User: The target is a bacterial CRM domain-containing protein.

Target sequence: MTQLKGFQRKYLRELAHSLKPVVSIGQKGITDAVIRTIDEALDTHELIKLKLLAFKEKDQKKEIIERIEVENKCEVAGTIGHTAILFRQHQDPEKRKITLP

Starting minibinder: SKEMEKLVKKLQEKLSSAFRVRIDGDIVVVKMRVKGGEYIWIIPLDPDMSPKEALREMLKMAKDELKEVKDPETRRYIKELIRVVEELLSQ

Modelled complex:
Amino acid sequence: MTQLKGFQRKYLRELAHSLKPVVSIGQKGITDAVIRTIDEALDTHELIKLKLLAFKEKDQKKEIIERIEVENKCEVAGTIGHTAILFRQHQDPEKRKITLP
Amino acid sequence: SKEMEKLVKKLQEKLSSAFRVRIDGDIVVVKMRVKGGEYIWIIPLDPDMSPKEALREMLKMAKDELKEVKDPETRRYIKELIRVVEELLSQ
């Protein structure tokens, strides 16, 4: 699995500005069910915005994002405030919706 | 729980077809389809969380999102969710 290059991350961040697939997680934390729901969203959309409005501390948000990156096998293209931009390319080339530069 | 399942059923009955509500073990998921995408709210459930507590969390998340969304269609659907949740809280 090839990691995203810097210009690809920039492309994804720019694409995400008007992106509508948004996942918001309430304050009580990350469970297997939360991970499964994020997996479905990535499988459908490949590029999503994850909102962590319920979490007040920067370190807590960072830990949540890192856990999701590992558990959902996705990449973080960037963070803007309370929003993380998550990308996971569909393994089936015919189902891919986003073309990386 | 049976109480949470009844809540989810009531939500689905009162919300328009843009919404799908489901329970998955220790979360409630509210999906709201809009032009060009969807919003997915994941409400984690504590073991002892009541249906009213879950509704209050949904309300808080929806109101917070409404502060940031500018798109009129999306705002209309979020306001619909808020109205339905507030109605259920008043029962």

Reply: All structures and binding effects here are computed predictions, with nothing measured in an assay.

User: How does the binder fare with D24V+I27E?

Reply: This candidate ranks far worse than its parent, the starting design. Binder D24 forms a salt bridge with target R36, which valine cannot keep. Binder I27 rests against target A33 and V34, while E27 keeps A33 and hydrogen-bonds to target T37. Nearby, binder D26 and V29 lose their contacts with target T31 and T37, respectively. Breaking a charge pair and putting a charge on a nonpolar patch may both contribute.

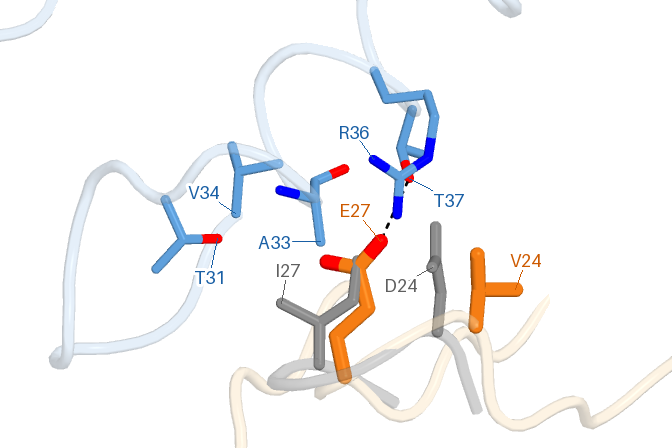
I27E and D24V near target T31, A33, V34, R36 and T37, with old side chains gray, new ones orange and target residues blue. These views use one predicted model apiece and draw its polar contacts as dashes; the text follows the consensus of the predictions, so the two can differ.

User: What about V29D+E38N?

Reply: The pair is predicted to weaken binding greatly. Binder V29 sits against target T37, which aspartate only grazes. Binder N38 keeps the backbone hydrogen bond to target V22 but lacks E38's hydrogen bond and packing with target H45. The salt bridge from binder D24 to target R36 also disappears, so the damage may be spread across the interface.

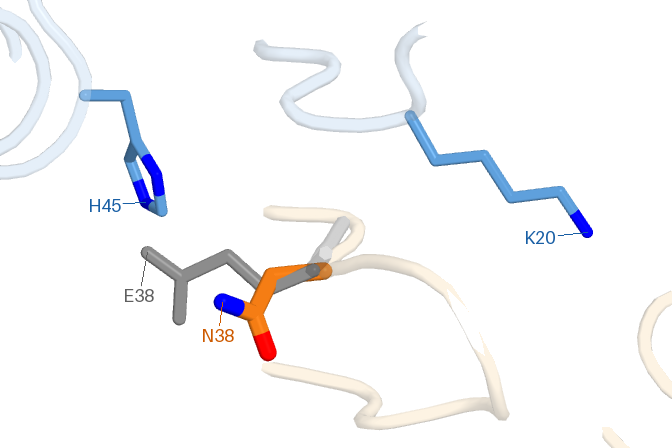
E38N with target K20 and H45.

User: And D46V+E65K?

Reply: These swaps are predicted to be very harmful. Binder D46 and E65 form salt bridges with target K28 and K51, respectively. The valine still touches K28 but cannot complement its charge, and the new lysine puts a positive charge beside K51. The likely lesson is that these target lysines suit acidic partners better.

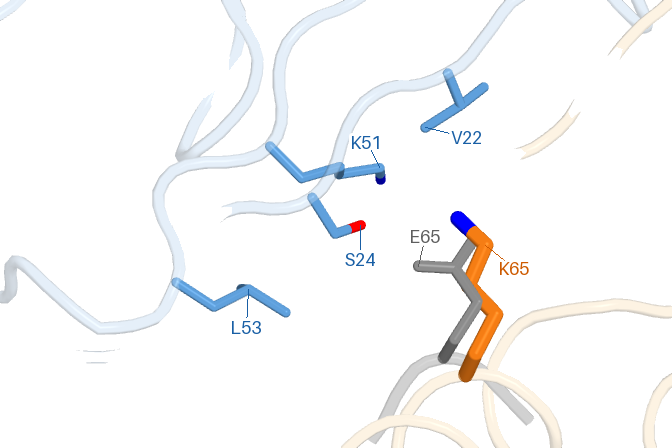
E65K with target V22, S24, K51 and L53.

User: What does E65A+E68I do?

Reply: It ranks worse than the parent. Both glutamates, on the binder's second helix, form salt bridges with target K51, and E68 also contacts target L53 and H82. Alanine makes no lasting contact, and isoleucine simply leans on K51. Fresh packing against target K20 and S24 apparently does not make up for leaving that lysine without its acidic partners.

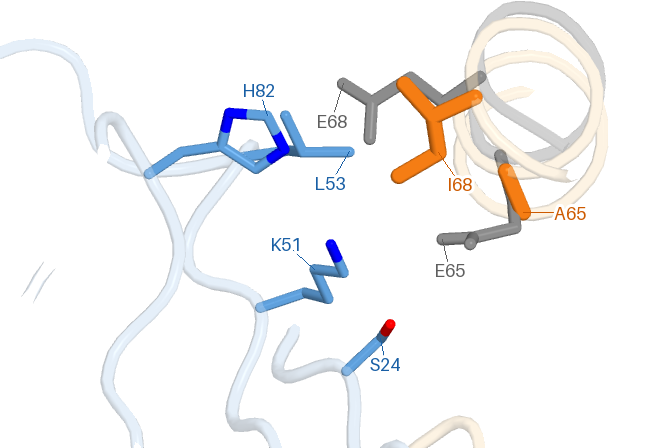
E68I and E65A near target S24, K51, L53 and H82.

User: How does K35W+P44Q turn out?

Reply: It is predicted to weaken binding. Binder W35 keeps the loop's backbone hydrogen bond to target K20. On the binder's third strand, Q44 retains proline's packing against target G26 and K28 and adds hydrogen bonds to that loop's backbone. However, binder I42 loses its backbone pairing with target G26. The new bonds may come at the expense of the fit between the strands.

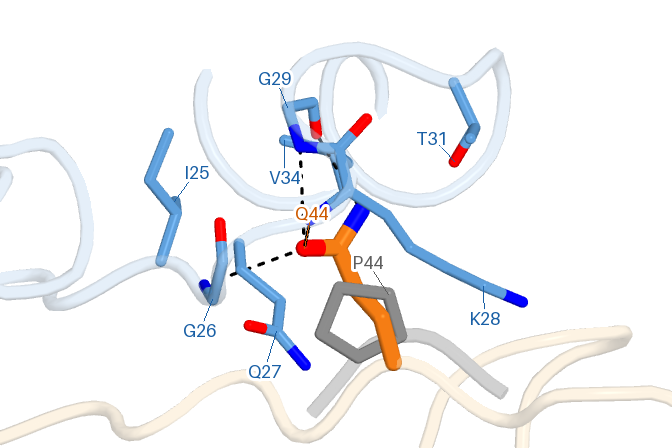
P44Q beside target G26, K28, G29 and V34.

User: What happens with Y39F+K67R?

Reply: This candidate ranks better and becomes the parent. On the third strand, binder F39 lies against target V22 just as tyrosine does, so that contact does not need the hydroxyl. Binder position 67, on the second helix, has no stable target contact with either side chain. The contacts do not explain the gain, and neither swap can be credited alone.

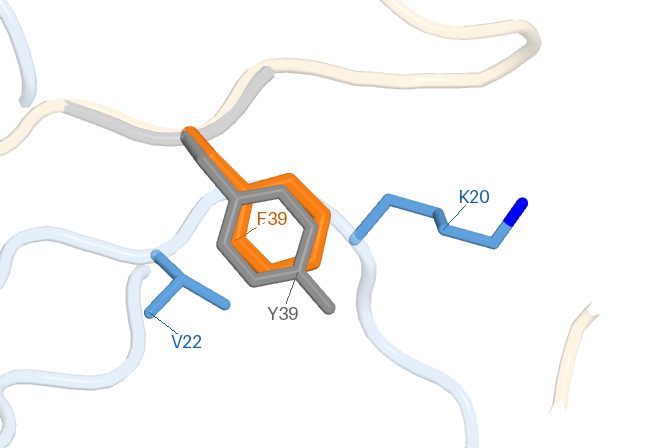
Y39F with target K20 and V22.

User: How about I27V+K31Y?

Reply: The pair is predicted to strengthen binding, and both swaps carry forward into the new parent. On the binder's second strand, V27 keeps target A33 but gives up isoleucine's contact with target V34. Binder Y31 only brushes target T37 and E40, much as lysine brushes E40. Meanwhile binder P44 reaches target V34, and binder I42 leaves target I25. The sheet may settle differently against the target helix, though each swap's share is unknown.

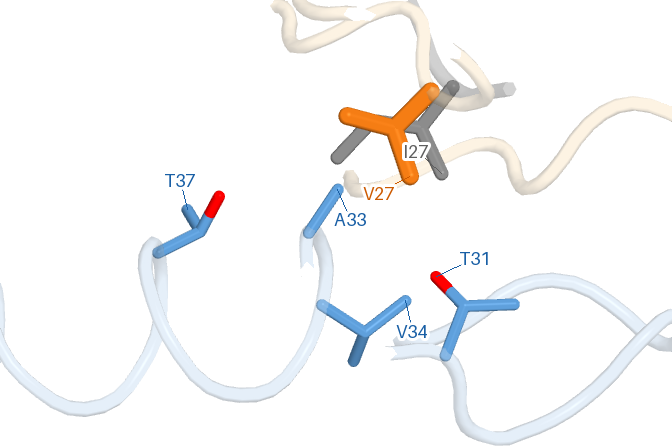
I27V with target T31, A33, V34 and T37.

User: What comes of E68P+D71S?

Reply: It ranks far worse. In this parent, binder E68 forms a salt bridge with target K51, and binder D71, in a loop, forms one with target K20. Both are lost, as is the packing of binder E38 against target H45. Proline also lacks the amide hydrogen used in helical bonding, so it may disturb the binder's second helix.

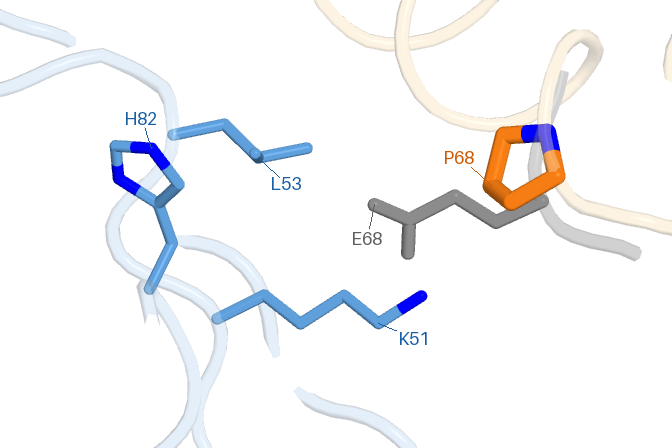
E68P near target K51, L53 and H82.

User: And E57Y+D64E?

Reply: This candidate is predicted to be very harmful. Binder E57 nestles against target G26 and Q27, hydrogen-bonding to both the backbone and side chain of Q27. Tyrosine keeps only the G26 contact and the bond to the backbone. Some packing against target K28, V34 and T37 also goes. Binder position 64 skims target L53 either way, so the bulky ring at 57 seems the likelier cause.

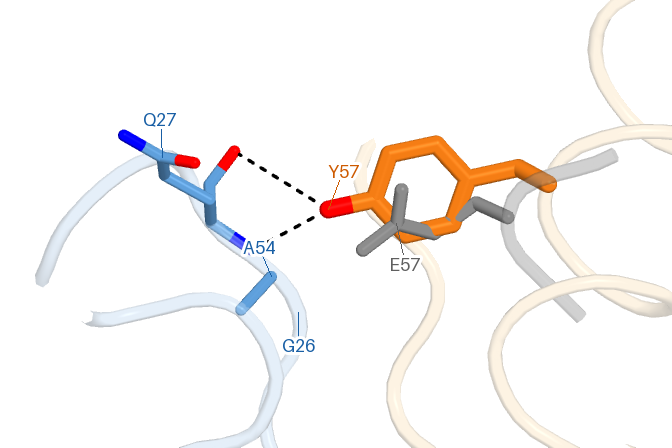
E57Y with target G26, Q27 and A54.

User: What is the prediction for R22M+E68K?

Reply: Binding is predicted to weaken sharply. Binder R22 pairs with target E40 and binder E68 with target K51, and neither replacement holds on to the target. The binder shifts position, also losing the salt bridge from its D24 to target R36. These charge pairs probably help set its orientation.

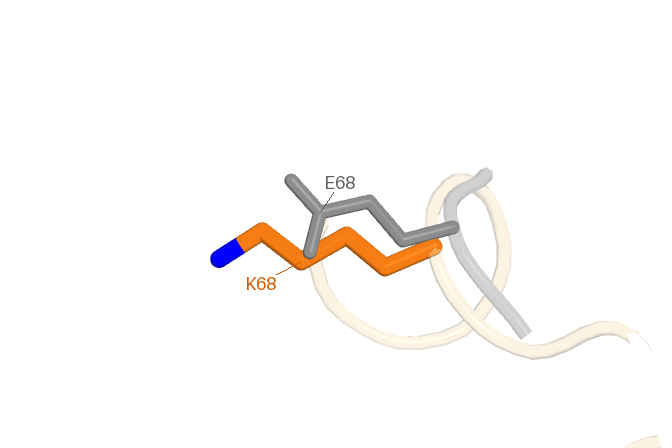
E68K, with the old binder overlaid on the new pose and no target residue near enough to draw.

User: How does G36A+D71M fare?

Reply: It is predicted to be harmless, ranking about level with the parent, which stays. Binder G36 lightly touches target K20 and P21, whereas alanine grazes target L19. Binder M71 drops the salt bridge to target K20, and binder E38 loses its packing against target H45. Both contacts therefore look dispensable here, which points to proline as the main problem in E68P+D71S.

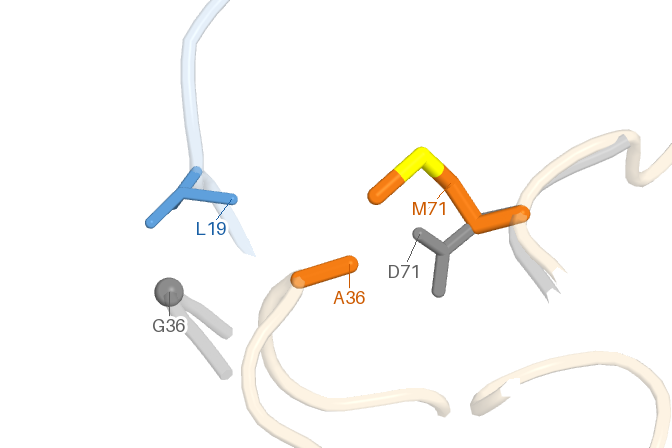
G36A and D71M with target L19, the old binder overlaid on the new pose.

User: What about I40V+E68I?

Reply: The candidate ranks worse. Binder V40 preserves isoleucine's backbone bonds to target V22 and S24 and still meets target V23, though with less nonpolar bulk. Binder I68 trades the salt bridge with target K51 for contact with target L53. Both candidates containing E68I fall behind, suggesting that the acid matters, although neither isolates it.

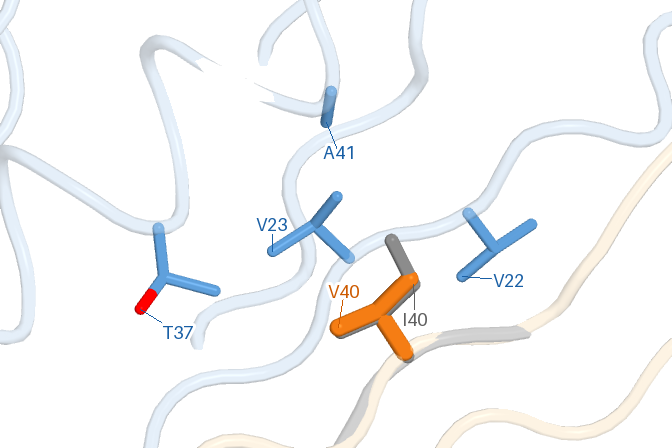
I40V with target V22, V23, T37 and A41.

User: And V27I+E57D?

Reply: These swaps are predicted to be harmful. Restoring isoleucine at binder position 27 leaves the contact with target A33 intact, while binder P44 loses target V34. Binder D57 has glutamate's charge but none of its contacts with target G26 and Q27. Aspartate is a carbon shorter, so reach may matter here, though the isoleucine could share the blame.

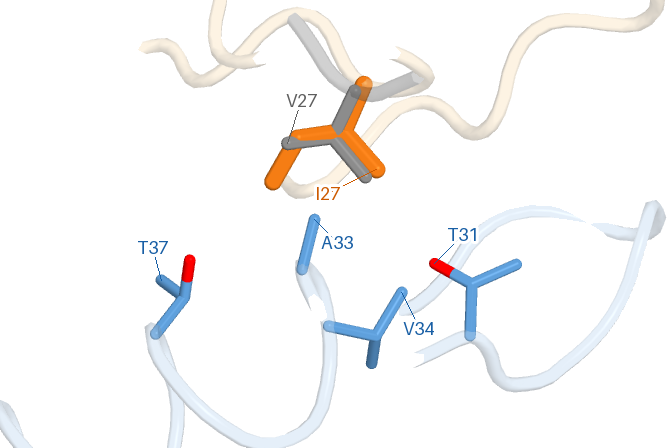
V27I beside target T31, A33, V34 and T37.

User: What does E38K+E65Q do?

Reply: It ranks about the same, so the parent is kept. Despite the reversed charge, binder K38 retains the backbone bond to target V22 and still lies along target H45, without the hydrogen bond to it. Binder Q65 exchanges the salt bridge with target K51 for a hydrogen bond to target S24. Neither position seems to require an acid if a long polar side chain takes its place.

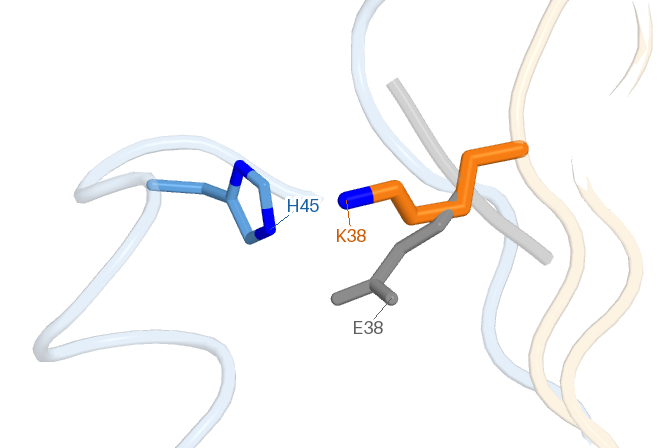
E38K with target H45.

User: How does K35R+E65D compare?

Reply: It is predicted to weaken binding. Binder position 35 only skims target K20 with either residue. Binder D65 keeps the salt bridge to target K51 but loses glutamate's packing against it, and binder E38 no longer rests on target H45. Given the tolerated glutamine, length may count for more than charge at binder position 65.

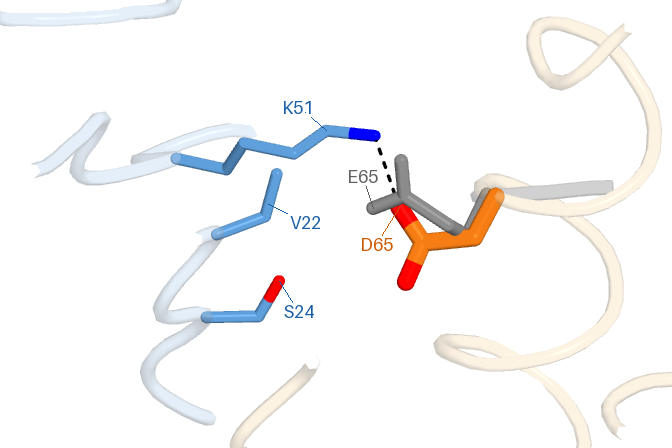
E65D near target V22, S24 and K51.

User: What happens with E38T+P44H?

Reply: This candidate ranks far worse. Binder T38 maintains backbone pairing with target V22 but loses target H45. Binder P44 fits against target G26, K28 and V34, while histidine touches only K28. Binder V29, D46 and E57 lose contacts too. As with glutamine, a larger residue at 44 may keep the binder from seating closely against the target loop.

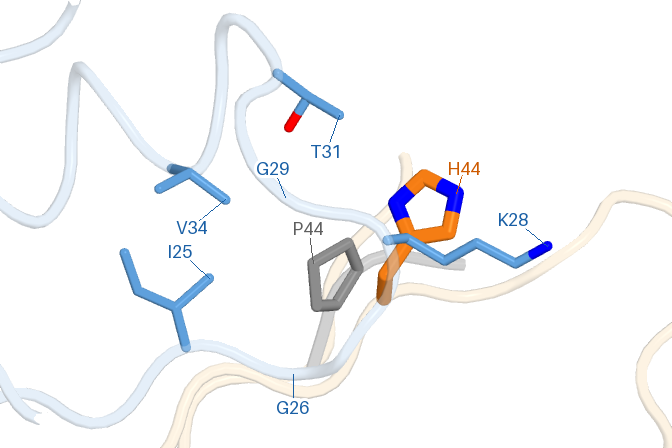
P44H beside target G26, K28, G29 and V34.

User: And V27E+D71E?

Reply: The pair is predicted to be very harmful. Binder E71 preserves the salt bridge with target K20. Binder E27 still touches target A33 and adds hydrogen bonds to target T37 and the backbone of target V34. Both candidates with E27 fare very poorly, so stripping water from a charge at this spot probably costs more than the new bonds repay.

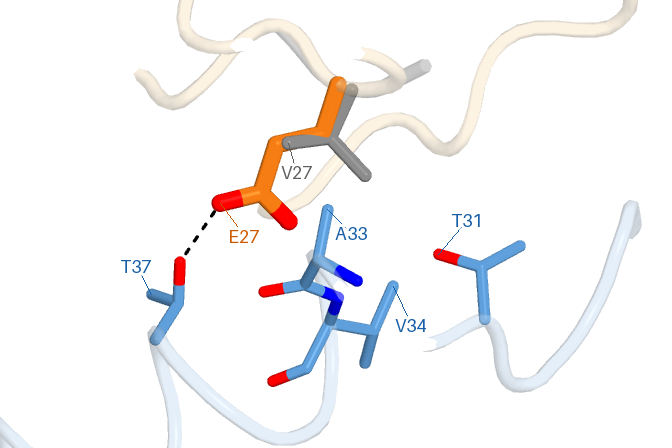
V27E with target T31, A33, V34 and T37.

User: How about F39W+W41Y?

Reply: It ranks far worse than the parent. On the third strand, binder W39 meets target V22 as phenylalanine does, and binder position 41 stays at the fringe of target S24. Binder E38 loses its packing against target H45, but G36A+D71M tolerates that same loss. The contacts leave this large drop unexplained.

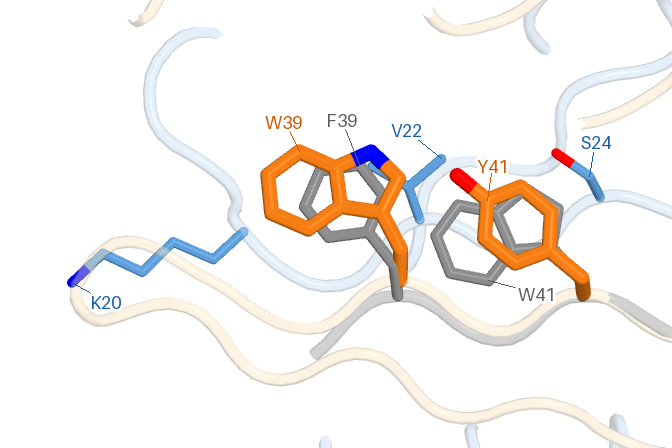
F39W and W41Y with target K20, V22 and S24.

User: What comes of R22E+D46E?

Reply: These swaps are predicted to weaken binding greatly. Reversing the charge of binder R22 removes its salt bridge to target E40. Binder E46 still touches target K28 but no longer forms aspartate's salt bridge, perhaps because the longer side chain misplaces the charge. Either loss could drive the result.

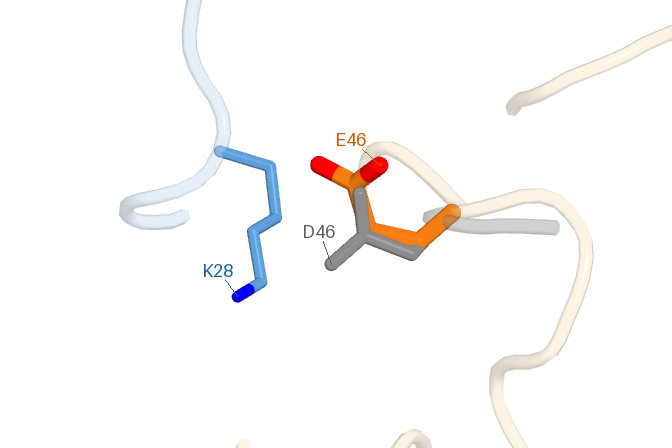
D46E with target K28.

User: Which design is best overall?

Reply: The parent carrying I27V+K31Y+Y39F+K67R. It ranks far better than the start, and its interface is predicted with confidence.

Final sequence: SKEMEKLVKKLQEKLSSAFRVRIDGDVVVVYMRVKGGEFIWIIPLDPDMSPKEALREMLKMAKDELREVKDPETRRYIKELIRVVEELLSQ

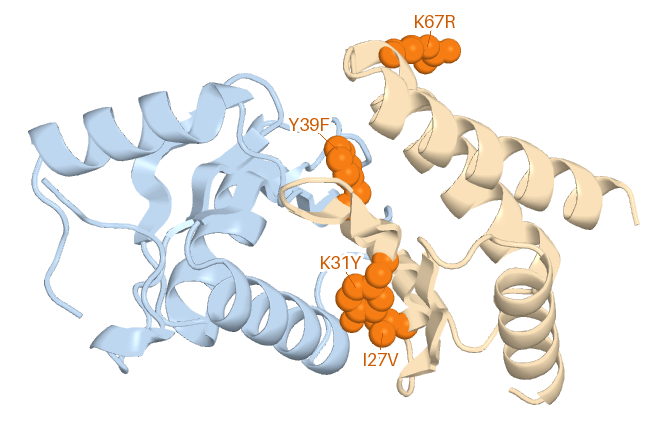
The whole final complex, with the target pale blue, the binder pale orange and side chains that differ from the start as orange spheres.

User: What does this target want from a binder?

Reply: The predictions favor a binder strand whose backbone, at positions 38, 40 and 42, pairs with target V22, S24 and G26. Nonpolar binder side chains surround it: F39 against target V22, I40 and I42 against target V23, compact P44 against the target loop, and M61 over target S24 to G26. Small hydrophobic residues at binder 27 and 29 suit target A33 and T37.

Around that core, they favor complementary charges: binder R22 with target E40, and binder D24, D46 and E68 with target R36, K28 and K51, respectively. Binder 57 appears to need glutamate's reach and shape to engage target Q27. Long polar side chains suit binder 38 and 65, while the salt bridge from binder 71 looks optional.

The predictions disfavor acids at binder 27 and 29, larger residues at 44, shorter ones at 38, 57 and 65, tryptophan at 39, and replacing R22, D46 or E68. Since every candidate changes two positions together, these single-position preferences remain inferences.